Designing a minibinder against a Bacteroidales STAS domain-containing protein

Target sequence: MDNQFTVQQDGNMLSIVLGEQLTTNNAPALMEELNQYKGKGIEKVVFDATKLAYIASSGIRTIIFAKQKLGGNPVIEFVNCGADIRSVFEMTGLQNYISFVSK

Starting binder: SRYEEYIRITREFIRMFERFERRIERRVRSRRRRERVRYLRRLAIRLMRQILRNARERGMSPEELRVDHENYMEIIRIVFEEVL

Predicted structure:
Amino acid sequence: MDNQFTVQQDGNMLSIVLGEQLTTNNAPALMEELNQYKGKGIEKVVFDATKLAYIASSGIRTIIFAKQKLGGNPVIEFVNCGADIRSVFEMTGLQNYISFVSK
Amino acid sequence: SRYEEYIRITREFIRMFERFERRIERRVRSRRRRERVRYLRRLAIRLMRQILRNARERGMSPEELRVDHENYMEIIRIVFEEVL
């Protein structure tokens, strides 16, 4: 399973490209990298979920971290999120705090 | 068996969520927020079934499953308290 991710800042936006899964194996590393962007004026975080097939609860916690801890209450966007992944957000009630975009 | 242990852990989490829901309903004053809590409870039951399925499919240890339930409980608390 592809556990890779990339994080890139573009102005006040973070672009995060996810691999096939976001789990306890890679979510802590993503959290640590996101922590480096605290207080840097991030207004939007874009998760490219095109390849994402599975997200564990630890992965969901990284999204909550981005929303609560980066500062500025950034907009959280998920791009090309599959129905199974979107269902996980809906089952936890997080769909109201995330924008789902198809491209 | 490992599956029986998964079911036991999942039932414990469901009971914990039901106690959380009842405690919160006593504090919630608006009809809109009470309806939201009940809606989240229905979703939580579906979520627990999916978590059990994933645990079996991915071969989670009972400890991994317990941590997963704890994470989901924290997520639900955050969403209910609207701290996002």
């Amino acid at each position: 399973m592809d556990n890779q991710f990339t994080v890139q800042q573009d102005g006040n936006m973070l672009s995060i490209v996810l691999g096939e899964q976001l789990t306890t194996n890679n979510a802590p590393a993503l959290m640590e990298e996101l922590n480096q962007y605290k207080g840097k004026g991030i207004e939007k975080v874009v998760f490219d979920a095109t390849k994402l097939a599975y997200i564990a609860s630890s992965g969901i916690r990284t999204i909550i971290f981005a929303k609560q801890k980066l500062g500025g209450n950034p907009v959280i966007e998920f791009v090309n999120c599959g129905a199974d992944i979107r269902s996980v957000f809906e089952m936890t009630g997080l769909q109201n705090y995330i924008s789902f975009v198809s491209k | 068996s490992r599956y029986e242990e998964y079911i036991r852990i999942t039932r414990e989490f469901i009971r914990m969520f039901e106690r959380f829901e009842r405690r919160i309903e006593r504090r919630v004053r608006s009809r809109r927020r009470r309806e939201r809590v009940r809606y989240l409870r229905r979703l939580a039951i579906r979520l627990m079934r999916q978590i059990l399925r994933n645990a079996r499919e991915r071969g989670m240890s009972p400890e991994e499953l317990r941590v997963d339930h704890e994470n989901y409980m924290e997520i639900i608390r955050i969403v209910f308290e609207e701290v996002l």

All structures and binding outcomes here are computational estimates, and none has been measured.

The first step makes two changes in binder helix 3, I78F and E82Q. Ile78 rests on the target's Ile64, and Glu82 grazes the target's Tyr97. Together they are predicted to boost binding greatly, and this design becomes the current lead. Phe78 reaches target Ile64, Lys67, Gln68, Leu94 and Tyr97, while Gln82 settles against Tyr97. The larger ring may cover this partly hydrophobic patch better, though the two changes share the credit.

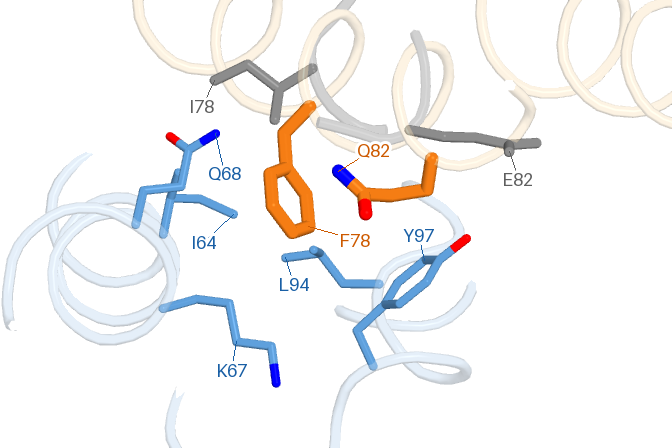
I78F and E82Q by target Ile64, Lys67, Gln68, Leu94 and Tyr97, with old side chains gray, new ones orange and target residues blue. Each close-up shows one of several predicted models, with close polar atoms joined by dashes; the text goes by what most predictions agree on, which may be fewer bonds.

Next come N71K and Y72Q. Asn71 hydrogen-bonds to target Ser57 and Arg61, and Tyr72 lies against target Ser57, Ile60 and Thr92. Predicted binding diminishes sharply, so both are dropped. The binder docks differently, with Lys71 on target Tyr54 and Gln72 just reaching target Met91. A positive lysine may sit poorly beside the target's Arg61.

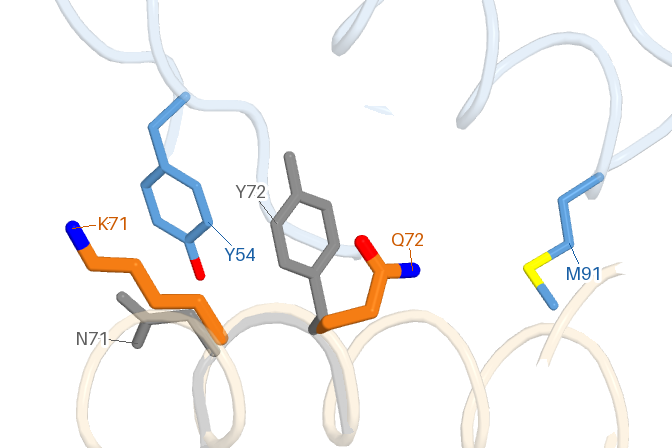
N71K and Y72Q with target Tyr54 and Met91, the old binder overlaid on the new pose.

L47R replaces a helix 2 leucine that, in the current lead, only brushes target Met91 and Thr92. The change is predicted to boost binding and is kept. Arg47 lies against target Val88 and Met91, probably helped by its longer reach. Elsewhere, binder Arg46 gains contact with Met91, and binder Arg58 engages target Gln21 and Tyr54.

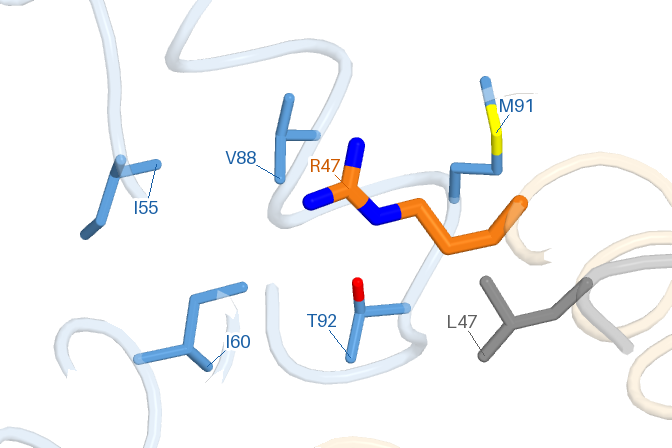
L47R among target Ile55, Ile60, Val88, Met91 and Thr92.

R47T and D68R alter that arginine along with Asp68, a helix 3 residue hydrogen-bonded to the side chain and backbone of target Ser57. The pair is predicted to diminish binding severely and is discarded. No reliable docking emerges. Lost reach at 47 or disrupted hydrogen bonding at 68 could be responsible.

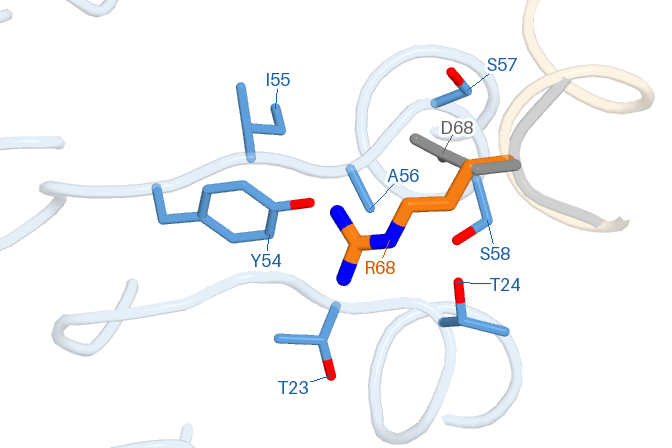
D68R overlaid on the earlier pose, near target Thr23, Thr24 and Tyr54 through Ser58.

The next step combines L43F and E64L. Binder Leu43 leans on target Met91, and binder Glu64 skims target Thr24. Modelled binding diminishes greatly, and the current lead stays. The binder's placement is uncertain, so crowding by the new ring and loss of the acid remain only possible causes.

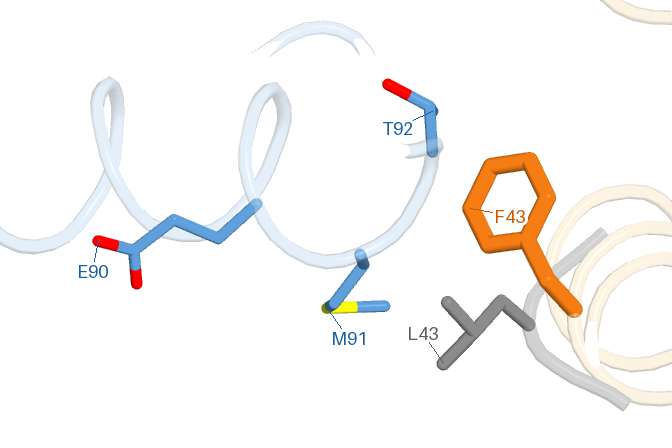
L43F beside target Glu90, Met91 and Thr92.

N71D changes an asparagine that touches target Ser57 and Ser58 and hydrogen-bonds to target Arg61. Binding is predicted to stay about the same, and the change is not adopted. Asp71 keeps those neighbors and forms a salt bridge with Arg61, apparently trading one adequate polar contact for another.

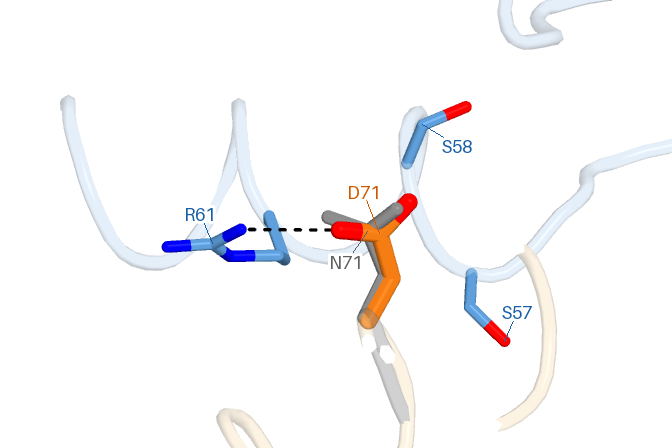
N71D with target Ser57, Ser58 and Arg61.

Y72N and F78R replace two aromatics, Tyr72 on target Thr92 and Phe78 on target Ile64, Gln68, Leu94 and Tyr97. They are predicted to diminish binding and are set aside. The pose shifts, Asn72 only grazes the target, and Arg78 finds no lasting partner. Its positive charge may be unwelcome near target Arg61 and Lys67.

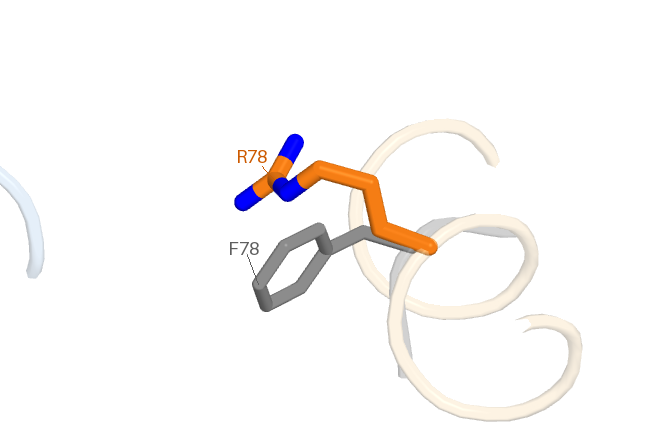
F78R with the old binder overlaid on the new pose and no target residue near enough to draw.

I75T changes a helix 3 isoleucine nestled among target Ser57, Ile60, Arg61 and Ile64. Predicted binding diminishes, so the isoleucine stays. Thr75 makes only glancing contacts, and binder Phe78 loses target Leu94. Threonine is likely too small and polar to fill this largely hydrophobic site.

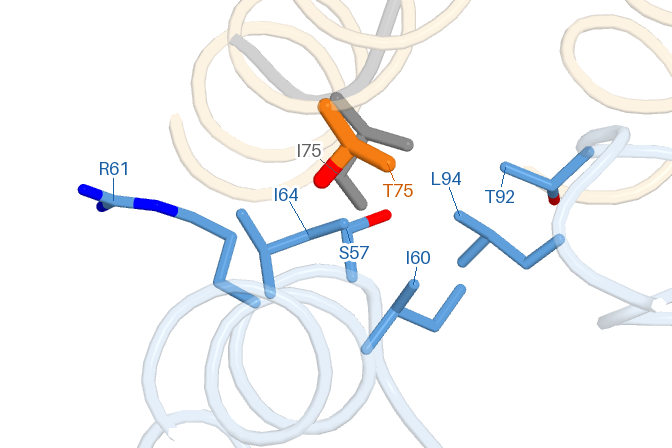
I75T among target Ser57, Ile60, Arg61, Ile64, Thr92 and Leu94.

R58Q, E64D, D68N and I75Q arrive together. Binder Arg58 engages target Gln21 and Tyr54, Glu64 skims target Thr24, Asp68 bonds to target Ser57, and Ile75 fills the site just described. The set is predicted to diminish binding heavily and is rejected. No dependable pose results. Polarity at 75 is a plausible contributor, but the changes cannot be separated.

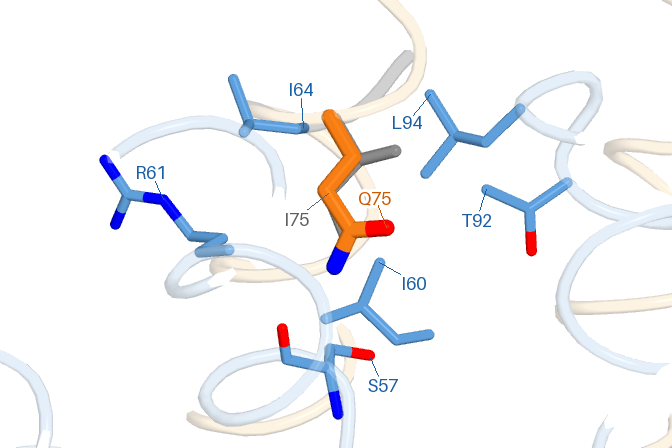
I75Q overlaid on the earlier pose, by target Ser57, Ile60, Arg61, Ile64, Thr92 and Leu94.

Y72N now appears alone, removing the ring that rests on target Thr92. Predicted binding is essentially unchanged, and the current lead remains. Asn72 brushes target Ser57, while binder Arg47 gives up target Val88 for a hydrogen bond to Ser57. The tyrosine seems dispensable, which points to F78R, alone or in combination, for the earlier paired loss.

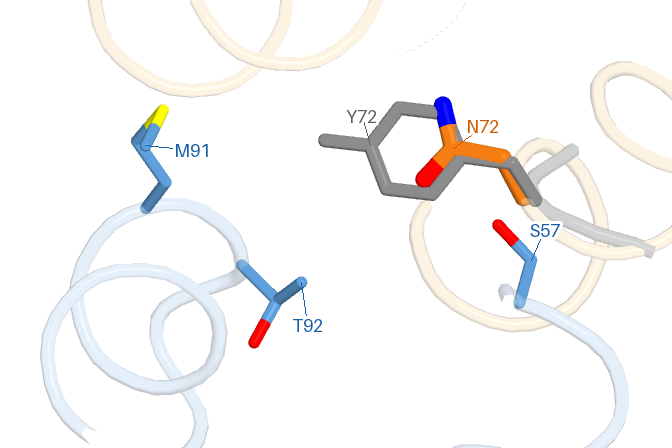
Y72N near target Ser57, Met91 and Thr92.

N54Q lengthens a helix 2 residue lying against the target's Tyr54. It is predicted to make little difference to binding and is not kept. Gln54 touches the same ring, so either amide appears to serve.

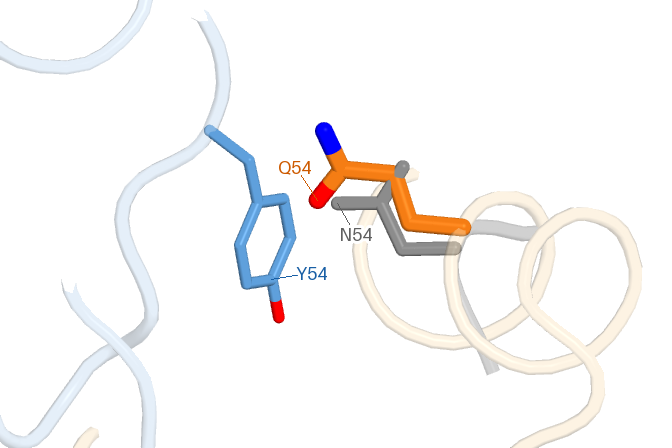
N54Q beside target Tyr54.

The following step brings R33Q, L43G, V67Q and N71D. Binder Arg33 has no stable target contact, Leu43 leans on target Met91, Val67 grazes target Thr24, and Asn71 bonds to target Arg61. This combination is predicted to boost binding and becomes the current lead. Neither glutamine holds a target contact, Gly43 hardly reaches Met91, and Asp71 forms its salt bridge. Binder Arg47 gains a hydrogen bond to the backbone of target Ile55, perhaps given room by the glycine. N71D alone was neutral, and no single change can be credited.

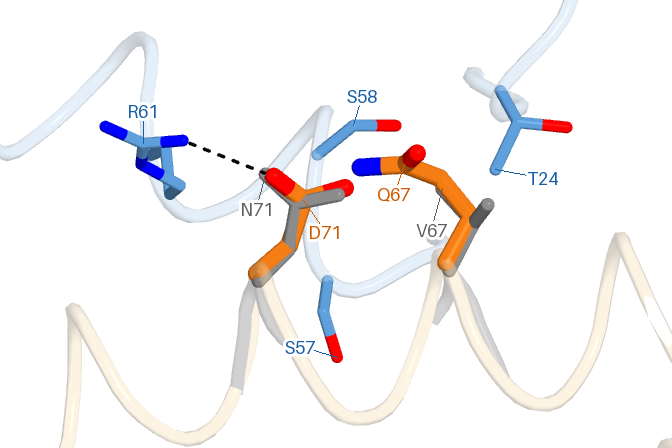
N71D and V67Q with target Thr24, Ser57, Ser58 and Arg61.

S30T, P62V, Y72H and F78E follow. Binder Ser30 and Pro62 have no persistent target contacts, Tyr72 now only brushes target Ser57 and Thr92, and Phe78 covers its patch around target Ile64. Modelled binding holds about level, and none is carried forward. The first three positions contact the target much as before, while Glu78 just reaches target Ile64 and Gln68. The contacts do not explain why losing the ring costs so little.

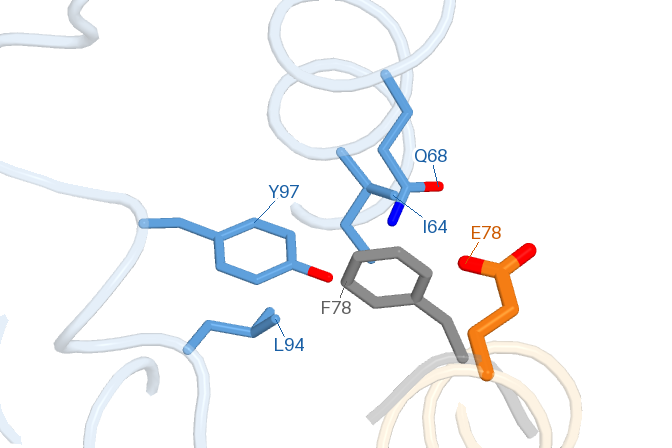
F78E by target Ile64, Gln68, Leu94 and Tyr97.

D68G removes the side chain from the aspartate hydrogen-bonded to target Ser57. This is predicted to diminish binding drastically, so Asp68 stays. Gly68 loses those bonds, and binder Arg47 and Arg58 let go of target Val88 and Gln21, respectively. The aspartate probably anchors the binder at the start of the target helix, where exposed backbone NH groups suit a carboxylate. Glycine may also loosen the binder's own helix.

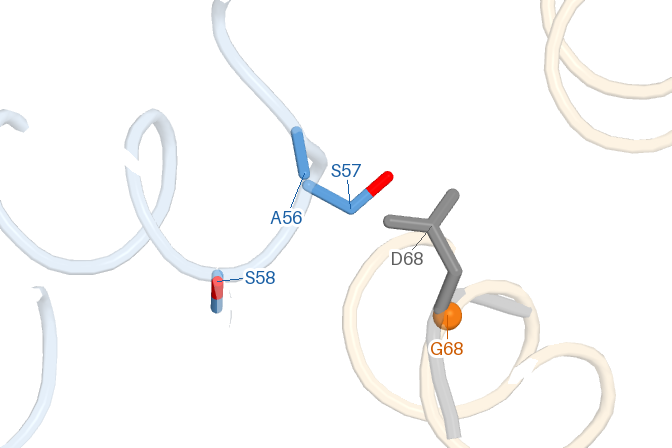
D68G beside target Ala56, Ser57 and Ser58.

Next are L40D, D71E, Y72H and F78I. Binder Leu40 skims target Thr92 and Gly93, Asp71 pairs with target Arg61, Tyr72 brushes target Ser57 and Thr92, and Phe78 covers the Ile64 patch on the target. Predicted binding diminishes steeply, and all are dropped. In a shifted pose, Glu71 bonds to Ser57 without the salt bridge, His72 meets target Met91, and Ile78 only grazes Ile64. Asp40 lies near target Glu90, so repulsion may add to the lost pairing.

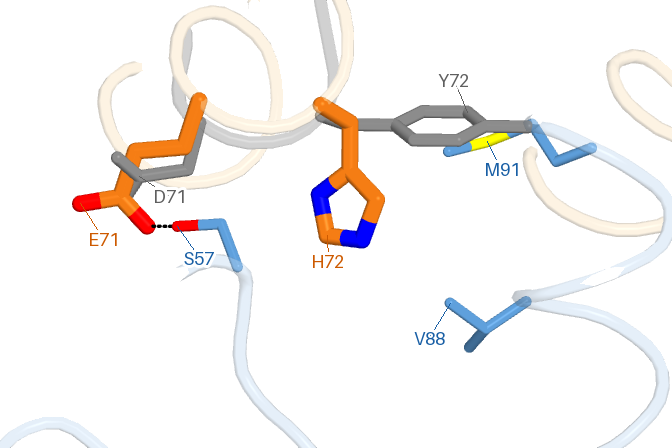
D71E and Y72H with target Ser57, Val88 and Met91, the old binder overlaid on the new pose.

F78D and Q82D replace the same phenylalanine and a glutamine that lightly touches target Tyr97. Binding is predicted to remain similar, leaving the current lead in place. Asp78 has no lasting contact, but Asp82 hydrogen-bonds to Tyr97, binder Tyr72 to target Thr92, and binder Arg36 to the backbone of target Gly93. These bonds may offset the lost packing.

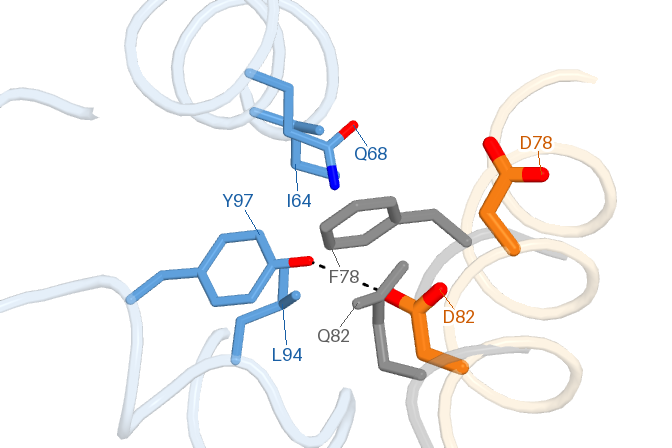
F78D and Q82D near target Ile64, Gln68, Leu94 and Tyr97.

R58Y and I75F introduce aromatics. Binder Arg58 bonds to target Gln21 and rests on target Tyr54, while Ile75 sits among target Ser57, Ile60, Arg61 and Ile64. The pair is predicted to diminish binding greatly and is not retained. Tyr58 keeps only Tyr54, Phe75 meets target Ile60, Thr92 and Leu94, and binder Arg47 loses target Met91 and Thr92. An oversized ring at 75, the missing hydrogen bond, or both may be the cause.

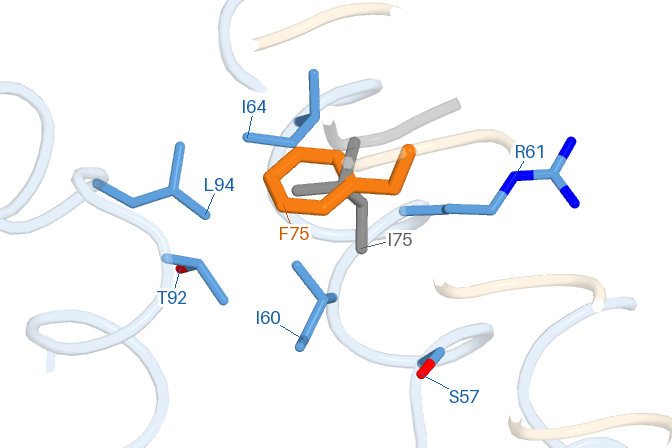
I75F among target Ser57, Ile60, Arg61, Ile64, Thr92 and Leu94.

E74Q neutralizes a helix 3 glutamate lying along target Arg61. Predicted binding hardly moves, and Glu74 stays. Gln74 lies against the same arginine, suggesting that this contact needs no charge.

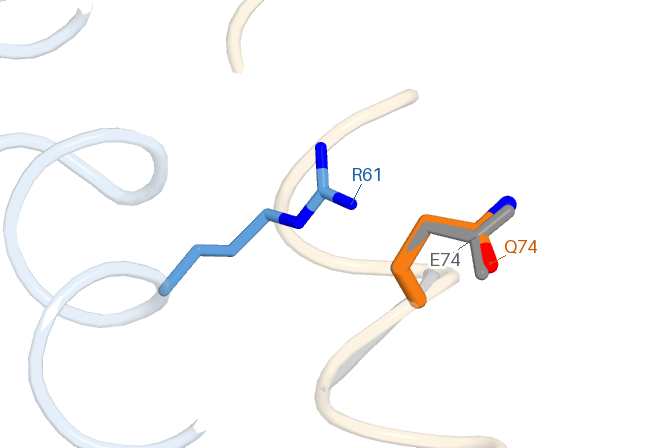
E74Q beside target Arg61.

F78Q changes only the ring covering target Ile64, Gln68, Leu94 and Tyr97. It is predicted to leave binding about level and is not adopted. Gln78 hydrogen-bonds to Gln68, while binder Tyr72 and Gln82 bond to target Thr92 and Tyr97, respectively, and binder Glu74 forms a salt bridge with target Arg61. Polar contacts again seem able to stand in for the ring.

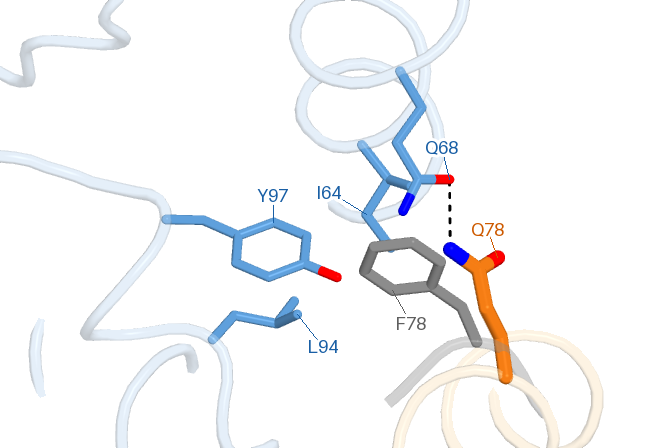
F78Q by target Ile64, Gln68, Leu94 and Tyr97.

The best design overall comes from the twelfth step and carries R33Q, L43G, L47R, V67Q, N71D, I78F and E82Q. It has a confidently modelled interface and is predicted to bind far better than the starting binder.

Final binder: SRYEEYIRITREFIRMFERFERRIERRVRSRRQRERVRYLRRGAIRRMRQILRNARERGMSPEELRQDHEDYMEIIRFVFEQVL

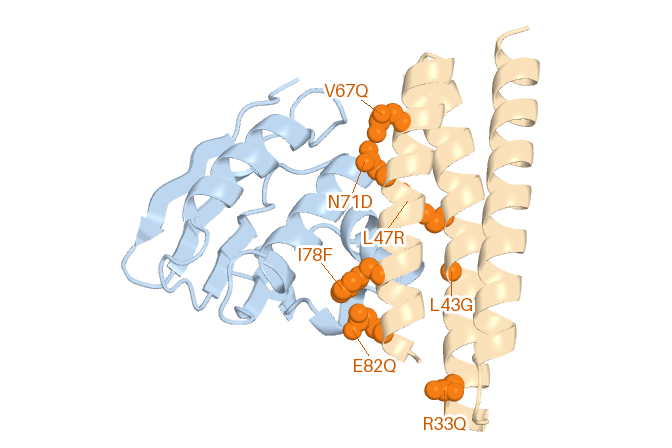
The final complex, with the target pale blue, the binder pale orange and side chains that differ from the start as orange spheres.

For this target, the predictions favor a binder whose helix 3 offers an aspartate at 68 to hydrogen-bond with target Ser57, and a medium-sized hydrophobic residue, isoleucine, at 75 against target Ile60 and Ile64. Between them, a short aspartate or asparagine at 71 suits target Arg61. On helix 2, they favor arginine over leucine at 47, reaching target Ile55, Val88, Met91 and Thr92. Binder Arg58 adds contacts with target Gln21 and Tyr54, though it was never changed alone.

Phenylalanine at binder position 78 covers the patch around target Leu94 and Tyr97, but glutamine does about as well, and acids are tolerated there alongside other changes. Binder positions 54, 72 and 74 also accept the single swaps tried. The predictions argue most directly against glycine at 68 and threonine at 75. With less certainty, because each came with other changes, they discourage positive charge at 68, 71 or 78, the longer glutamate at 71, and bulky rings at 43 or 75.